The binding site on the DUF3253 domain-containing protein from Paracoccus poses a problem of mixed chemistry. Its largely helical surface offers glycine, alanine and leucine for nonpolar packing, but these lie among aspartates and arginines, whose charges a binder must pair or leave exposed to water. The binder here is a nanobody. All structures and effects on binding are predictions rather than measurements, and they may be mistaken.

Target sequence: MPALLEDPARCRHAQPSRHLRALRRGPGVNDDDLRGAILARVAGLRAGTSLCPSQVARDLAEDWRPLMTPLRRVALEMAGQGRIAVTQKGRPAGPDPRGPIRLGRV

Starting nanobody: QVQLQESGGGLVQPGGSLRLSCIASGRTSSLYIMGWFRQVPGKERTFVSGISLKRDFAYYVNSVKGRFTISRDRAKNTVYLQMNSLKPEDTAVYYCAAIDPSSGRVYWGQGTQVTVSS

In silico complex, binder last:
Amino acid sequence: MPALLEDPARCRHAQPSRHLRALRRGPGVNDDDLRGAILARVAGLRAGTSLCPSQVARDLAEDWRPLMTPLRRVALEMAGQGRIAVTQKGRPAGPDPRGPIRLGRV
Amino acid sequence: QVQLQESGGGLVQPGGSLRLSCIASGRTSSLYIMGWFRQVPGKERTFVSGISLKRDFAYYVNSVKGRFTISRDRAKNTVYLQMNSLKPEDTAVYYCAAIDPSSGRVYWGQGTQVTVSS
Repeated sequence: MPALLEDPARCRHAQPSRHLRALRRGPGVNDDDLRGAILARVAGLRAGTSLCPSQVARDLAEDWRPLMTPLRRVALEMAGQGRIAVTQKGRPAGPDPRGPIRLGRV
Repeated sequence: QVQLQESGGGLVQPGGSLRLSCIASGRTSSLYIMGWFRQVPGKERTFVSGISLKRDFAYYVNSVKGRFTISRDRAKNTVYLQMNSLKPEDTAVYYCAAIDPSSGRVYWGQGTQVTVSS
């Protein structure tokens, strides 16, 4: 039910022109920063709600799109450890999901 | 066990400034991130700003970028939130949070009221 209220289209994982921007953005954010930022956002959620991973990436950088791939990887690792929930269309995501994901509390 | 104590809230006019403080005590060595959340009555608690305690890397929700600055004093186990150019929509109870990512444990303070009003 939360997935219907939080339109998945707002969580688009688009990569239309990363080649130029990636070259100009140095990697200041590491995996521990990503894990911490994910936990910070998830800690504020009400039960049964979720958030788009791009909200976490935008917290960490103005040029946030290069963070989306490593953030997705880290989020899925954390979900496999039972530390957060990762869903698609309100259902638990598998180990290697395709398409947009949502982050939530366990 | 970690305890967090916020201070520095109050009443301020639009355009004004406040500086919040959060002192962490107890078993703080495992903490990785400290941050600030805020809550308006009847709504969920929302993220405002965070700082990595190992890297001093600061980050912010978009609505406060350029107006709020998070910083810390390692010697005092204290995190600060400098809030400038305050707007009525910044009115909320502000909570300090500390996060241990290895356990997933989140510690919360009791909150400090910030009111921005003419």

Residues are numbered sequentially along each chain, not by an antibody scheme. The starting nanobody meets the target with all three complementarity-determining loops (CDRs) and part of its framework. Every mutation is in the nanobody and is compared with the reference, the best design so far, which is initially the starting sequence.

## Trial 1: Tyr59Glu

Tyr59Glu, in CDR2, sharply decreases predicted affinity. The tyrosine rests against target Ala37, Asp59 and Leu60, whereas the glutamate variant cannot be placed reliably. A carboxylate is probably ill suited to a partly nonpolar patch that already carries a negative charge.

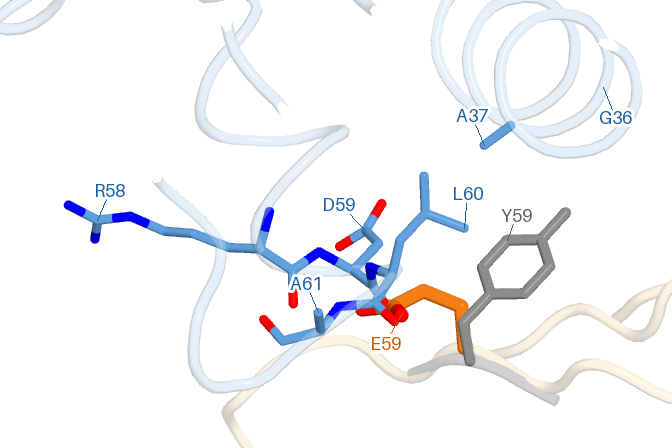
Tyr59Glu overlaid on the reference pose, with the old side chain gray, the new one orange and target residues, including Ala37, Asp59 and Leu60, blue. Dashes in these pictures mark polar contacts in a single prediction; only those that persist from model to model count as bonds in the text.

## Trial 2: Tyr59Met

Tyr59Met leaves predicted affinity essentially unchanged and is not adopted. Methionine keeps the contacts with target Ala37 and Leu60 but gives up Asp59, suggesting that the nonpolar part of this patch matters most.

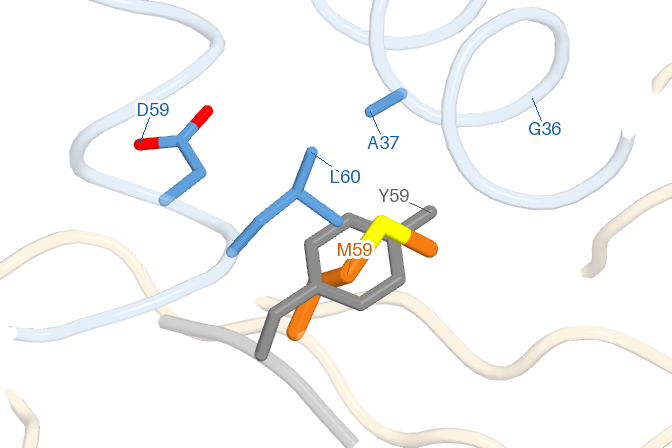
Tyr59Met beside target Ala37, Asp59 and Leu60.

## Trial 3: Phe57Trp

With Phe57Trp in CDR2, the nanobody is predicted to bind more weakly. Phenylalanine touches target Val29 and Leu60, while tryptophan touches Gly28 and Val29. Elsewhere, binder Arg55 stops packing against target Asp33, and binder Phe37 gains target Ala43. The larger ring may unsettle the loop's fit.

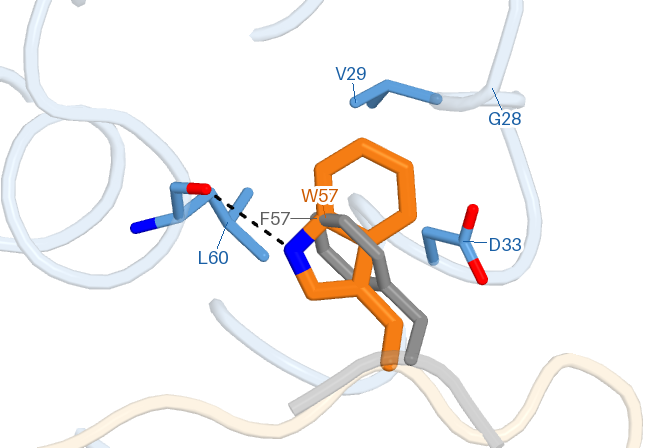
Phe57Trp with target Gly28, Val29, Asp33 and Leu60.

## Trial 4: Ile99Lys

Ile99Lys, in CDR3, makes the modelled interaction much weaker. Isoleucine lies against target Leu39 and Ala40, and no dependable binding mode emerges with lysine. The likely cost is burying a charge against nonpolar side chains.

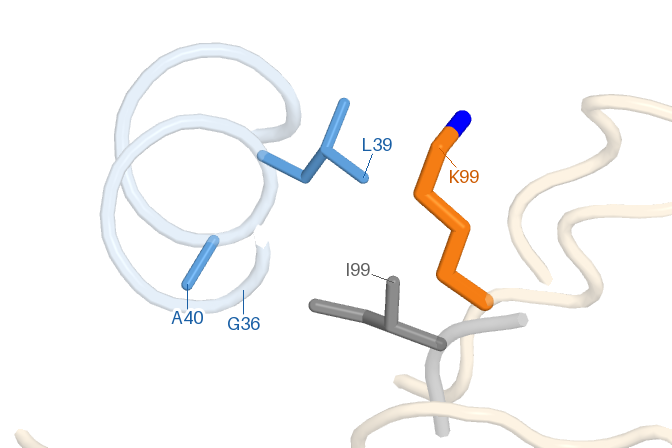
Ile99Lys near target Gly36, Leu39 and Ala40.

## Trial 5: Tyr59Leu

Predicted affinity is lower for Tyr59Leu. Like tyrosine, leucine reaches target Ala37, Asp59 and Leu60, but binder Phe57 loses its contact with target Val29. Since methionine is tolerated, leucine's branched shape may be responsible; nonpolar character alone seems insufficient.

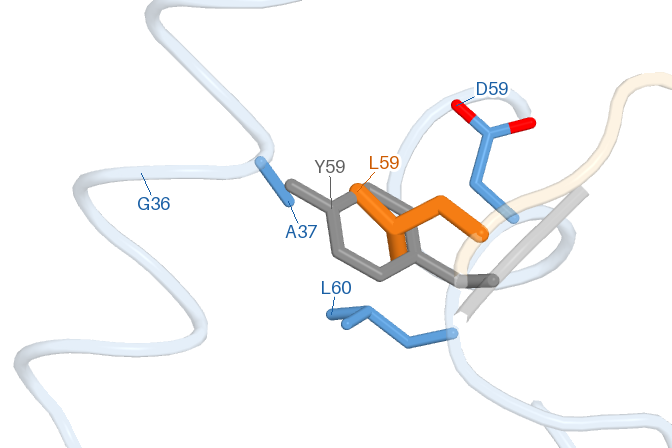
Tyr59Leu among target Ala37, Asp59 and Leu60.

## Trial 6: Arg55Leu

The CDR2 variant Arg55Leu is expected to be a far weaker binder. Arginine forms a salt bridge with target Asp33, hydrogen-bonds to the Gly28 backbone and packs against Asn30 and Asp33. Leucine can supply neither polar interaction, which may explain why the variant has no well-defined placement.

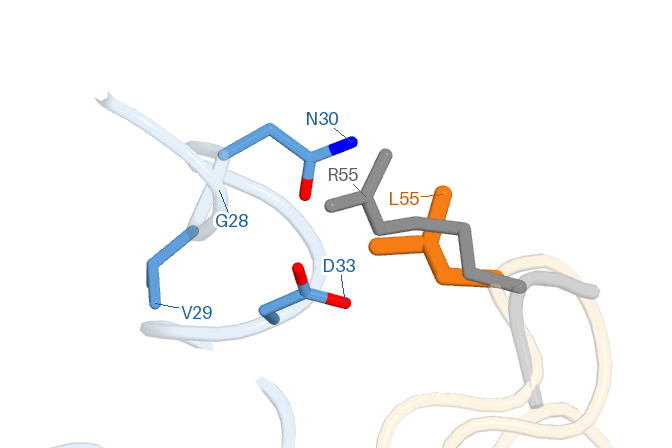
Arg55Leu overlaid on the reference pose, near target Gly28, Asn30 and Asp33.

## Trial 7: Arg55Val

Arg55Val greatly decreases predicted affinity. The bound arrangement is uncertain, but valine is short and has no side-chain hydrogen-bond donor, so arginine's links to target Gly28 and Asp33 are presumably lost.

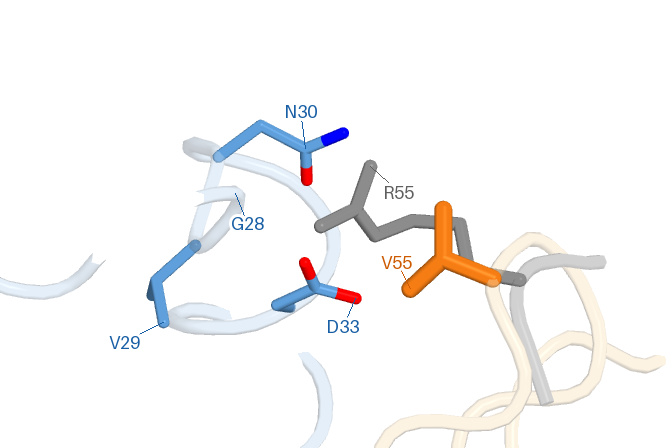
Arg55Val with target Gly28, Asn30 and Asp33.

## Trial 8: Arg55Met

The Arg55Met variant is predicted to bind much more weakly. It yields no trustworthy complex, although methionine has much of arginine's length and flexibility. Reach without polarity appears inadequate beside target Asp33.

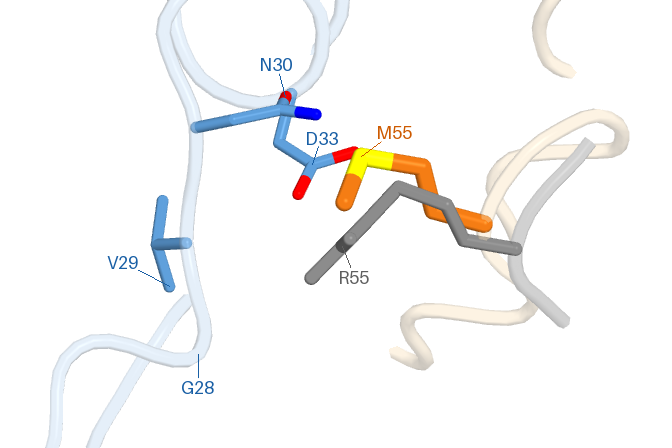
Arg55Met superimposed on the reference pose, beside target Gly28, Asn30 and Asp33.

## Trial 9: Phe57Ile

Predicted affinity is far lower with Phe57Ile. Phenylalanine's contacts with target Val29 and Leu60 disappear, and isoleucine finds no consistent partner, although binder Tyr32 gains packing against target Asp33. Taken with tryptophan, this suggests that the reference suits a flat ring of moderate size here.

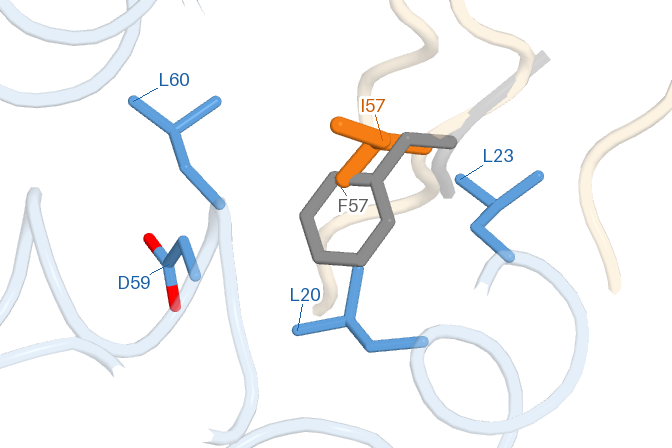
Phe57Ile, with the reference binder overlaid on the new pose, and target Leu20, Leu23, Asp59 and Leu60.

## Trial 10: Arg55Ile

The modelled interaction gets much weaker with Arg55Ile. New contacts cannot be assigned with confidence, but a branched hydrocarbon offers no substitute for arginine's bonds to target Gly28 and Asp33.

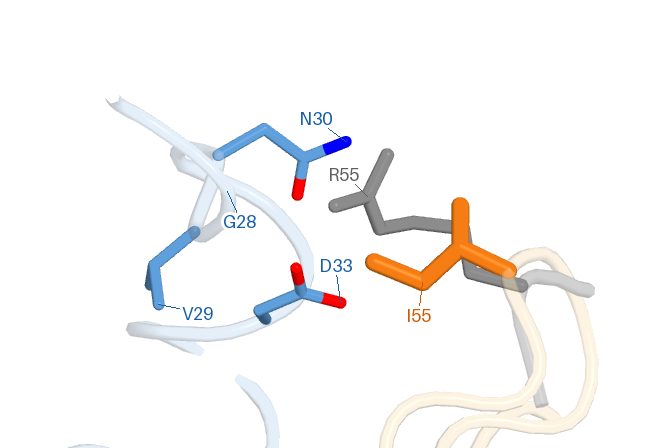
Arg55Ile laid onto the reference pose, with target Gly28, Asn30 and Asp33.

## Trial 11: Arg55Tyr

Arg55Tyr causes a large decrease in predicted affinity. The variant's position on the target is unresolved. Tyrosine can donate a hydrogen bond, but it is neutral, and its rigid ring may hold the hydroxyl poorly for arginine's target partners, Gly28 and Asp33.

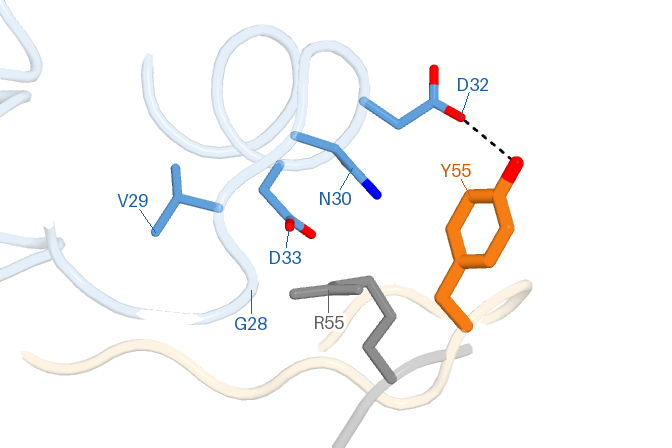
Arg55Tyr near target Gly28, Asn30, Asp32 and Asp33.

## Trial 12: Tyr59Lys

Tyr59Lys is expected to give a much weaker binder. No reliable arrangement replaces tyrosine's packing against target Ala37, Asp59 and Leu60. Lysine could in principle pair with that aspartate, yet both charges fare poorly here, pointing to the cost of stripping water from a charged group.

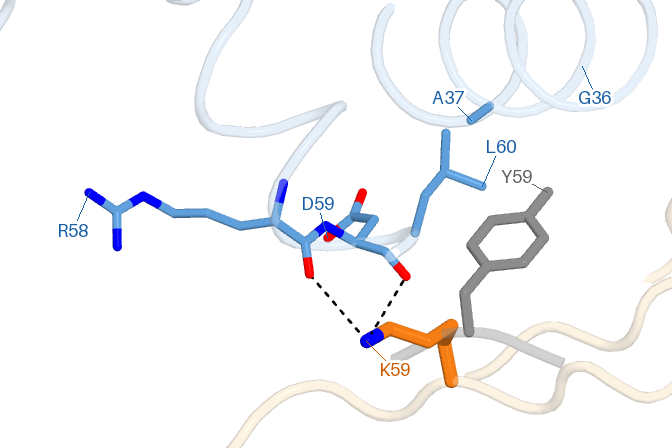
Tyr59Lys with target Ala37, Arg58, Asp59 and Leu60.

## Trial 13: Tyr59Gln

Predicted affinity decreases with Tyr59Gln. Glutamine retains target Asp59 and Leu60 but loses Ala37, which the similarly sized methionine keeps. Its polar amide is probably a poorer match for the alanine methyl group.

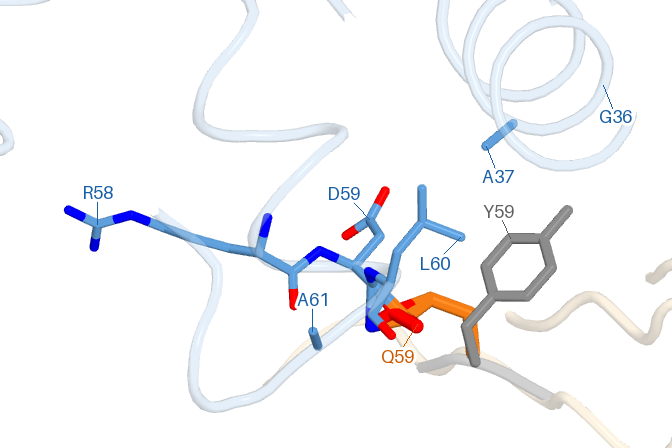
Tyr59Gln beside target Ala37, Asp59 and Leu60.

## Trial 14: Arg55His

Arg55His weakens the modelled interaction, though less than the other replacements of this arginine. Histidine hydrogen-bonds to target Asp33, as binder Ser52 now does too, but the salt bridge and the contacts with target Gly28 and Asn30 are gone. Keeping polar partners for the aspartate plausibly limits the loss. The starting design remains the reference.

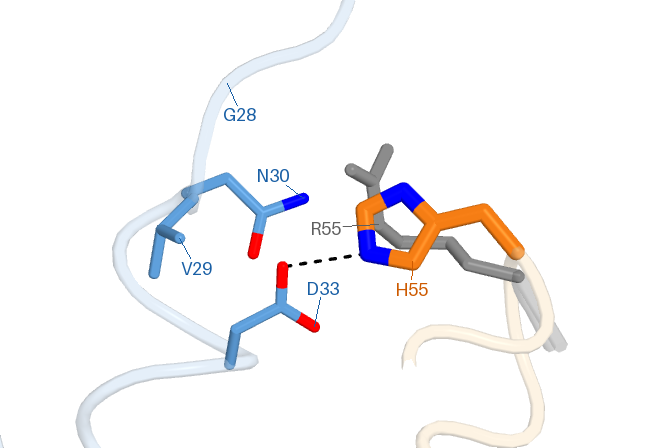
Arg55His with target Gly28, Asn30 and Asp33.

## Trial 15: Pro101Ile

Pro101Ile, in CDR3, increases predicted affinity. Proline contributes only a backbone hydrogen bond to target Arg83. Isoleucine preserves that bond and adds packing against target Arg35 and Leu39. The gain probably comes from covering more nonpolar surface, which can include the hydrocarbon stem of an arginine. This variant becomes the reference.

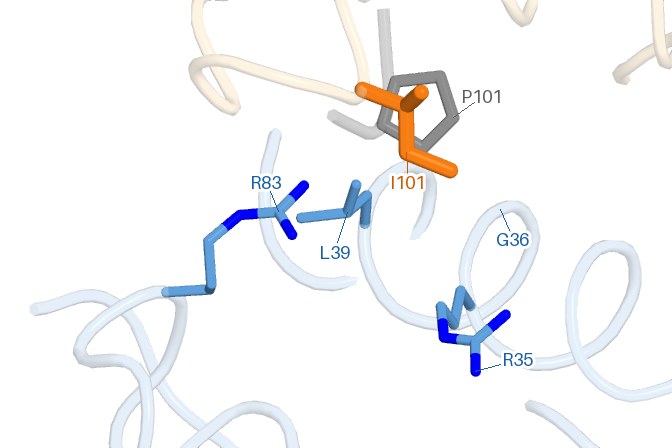
Pro101Ile among target Arg35, Leu39 and Arg83.

## Trial 16: Ser102Arg

Adding Ser102Arg in CDR3 leaves predicted affinity about the same. Serine only grazes target Arg83, and the new arginine makes no persistent contact, perhaps because it faces solvent. The mutation is not carried forward.

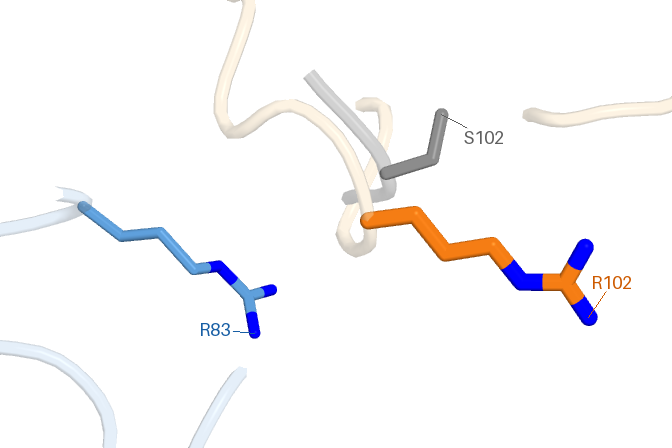
Ser102Arg near target Arg83.

## Trial 17: Ser52Met

With Ser52Met in CDR2, the nanobody is predicted to bind much more tightly than the Pro101Ile reference. Serine scarcely reaches target Asp33, whereas methionine packs against it, as does binder Tyr32 now. Meanwhile, binder Arg55 loses target Asn30, and binder Phe57 loses contacts it has in the reference with target Val29 and Asp33. Methionine may fill a gap and shelter the neighbouring salt bridge, although these mixed changes do not fully explain so large a gain. The mutation is kept.

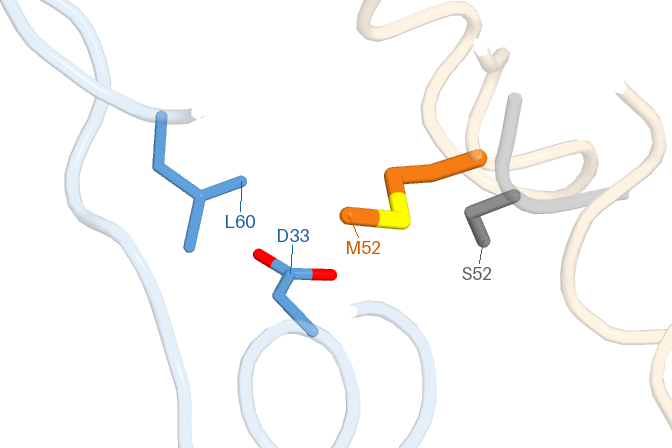
Ser52Met with target Asp33 and Leu60.

## The resulting interface

The best design combines Pro101Ile and Ser52Met. Its predicted affinity is far higher than that of the starting nanobody, and its interface is modelled with confidence.

Final nanobody: QVQLQESGGGLVQPGGSLRLSCIASGRTSSLYIMGWFRQVPGKERTFVSGIMLKRDFAYYVNSVKGRFTISRDRAKNTVYLQMNSLKPEDTAVYYCAAIDISSGRVYWGQGTQVTVSS

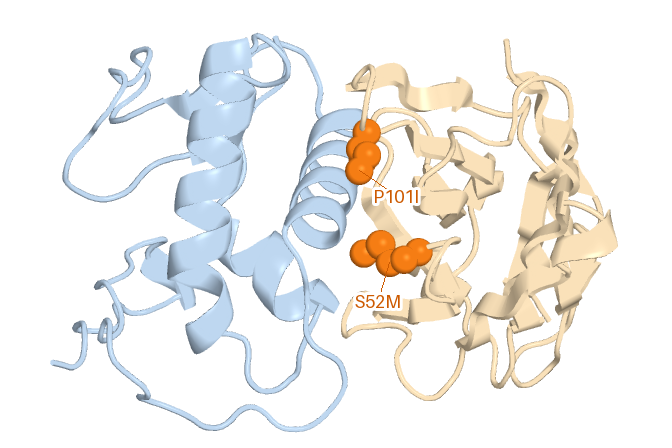
The final complex, with the target pale blue, the binder pale orange and the side chains introduced by Ser52Met and Pro101Ile as orange spheres.

The predictions favor a binder that surrounds target Asp33 with both polar partners and close packing: a salt bridge from Arg55, a hydrogen bond from Tyr32 and a flexible nonpolar side chain at Met52. In CDR3 they favor aliphatic residues. Binder Ile99 covers target Leu39 and Ala40, while Ile101 settles against target Asp32 and Arg35 in the final model, and the backbone at binder positions 101 and 102 bonds to target Arg83. At binder position 59, tyrosine or methionine best suits target Ala37 and Leu60. Framework residues Phe37, Glu44, Phe47 and Trp108 extend the interface, but their preferences are untested.

The predictions disfavor replacing binder Arg55, above all with a side chain that cannot bond to target Asp33. They also weigh against lysine at binder position 99 and against either charge at 59, with smaller penalties there for glutamine and leucine. At binder position 57, phenylalanine is preferred to tryptophan or isoleucine in the starting design, although it makes no steady contact once Met52 is present.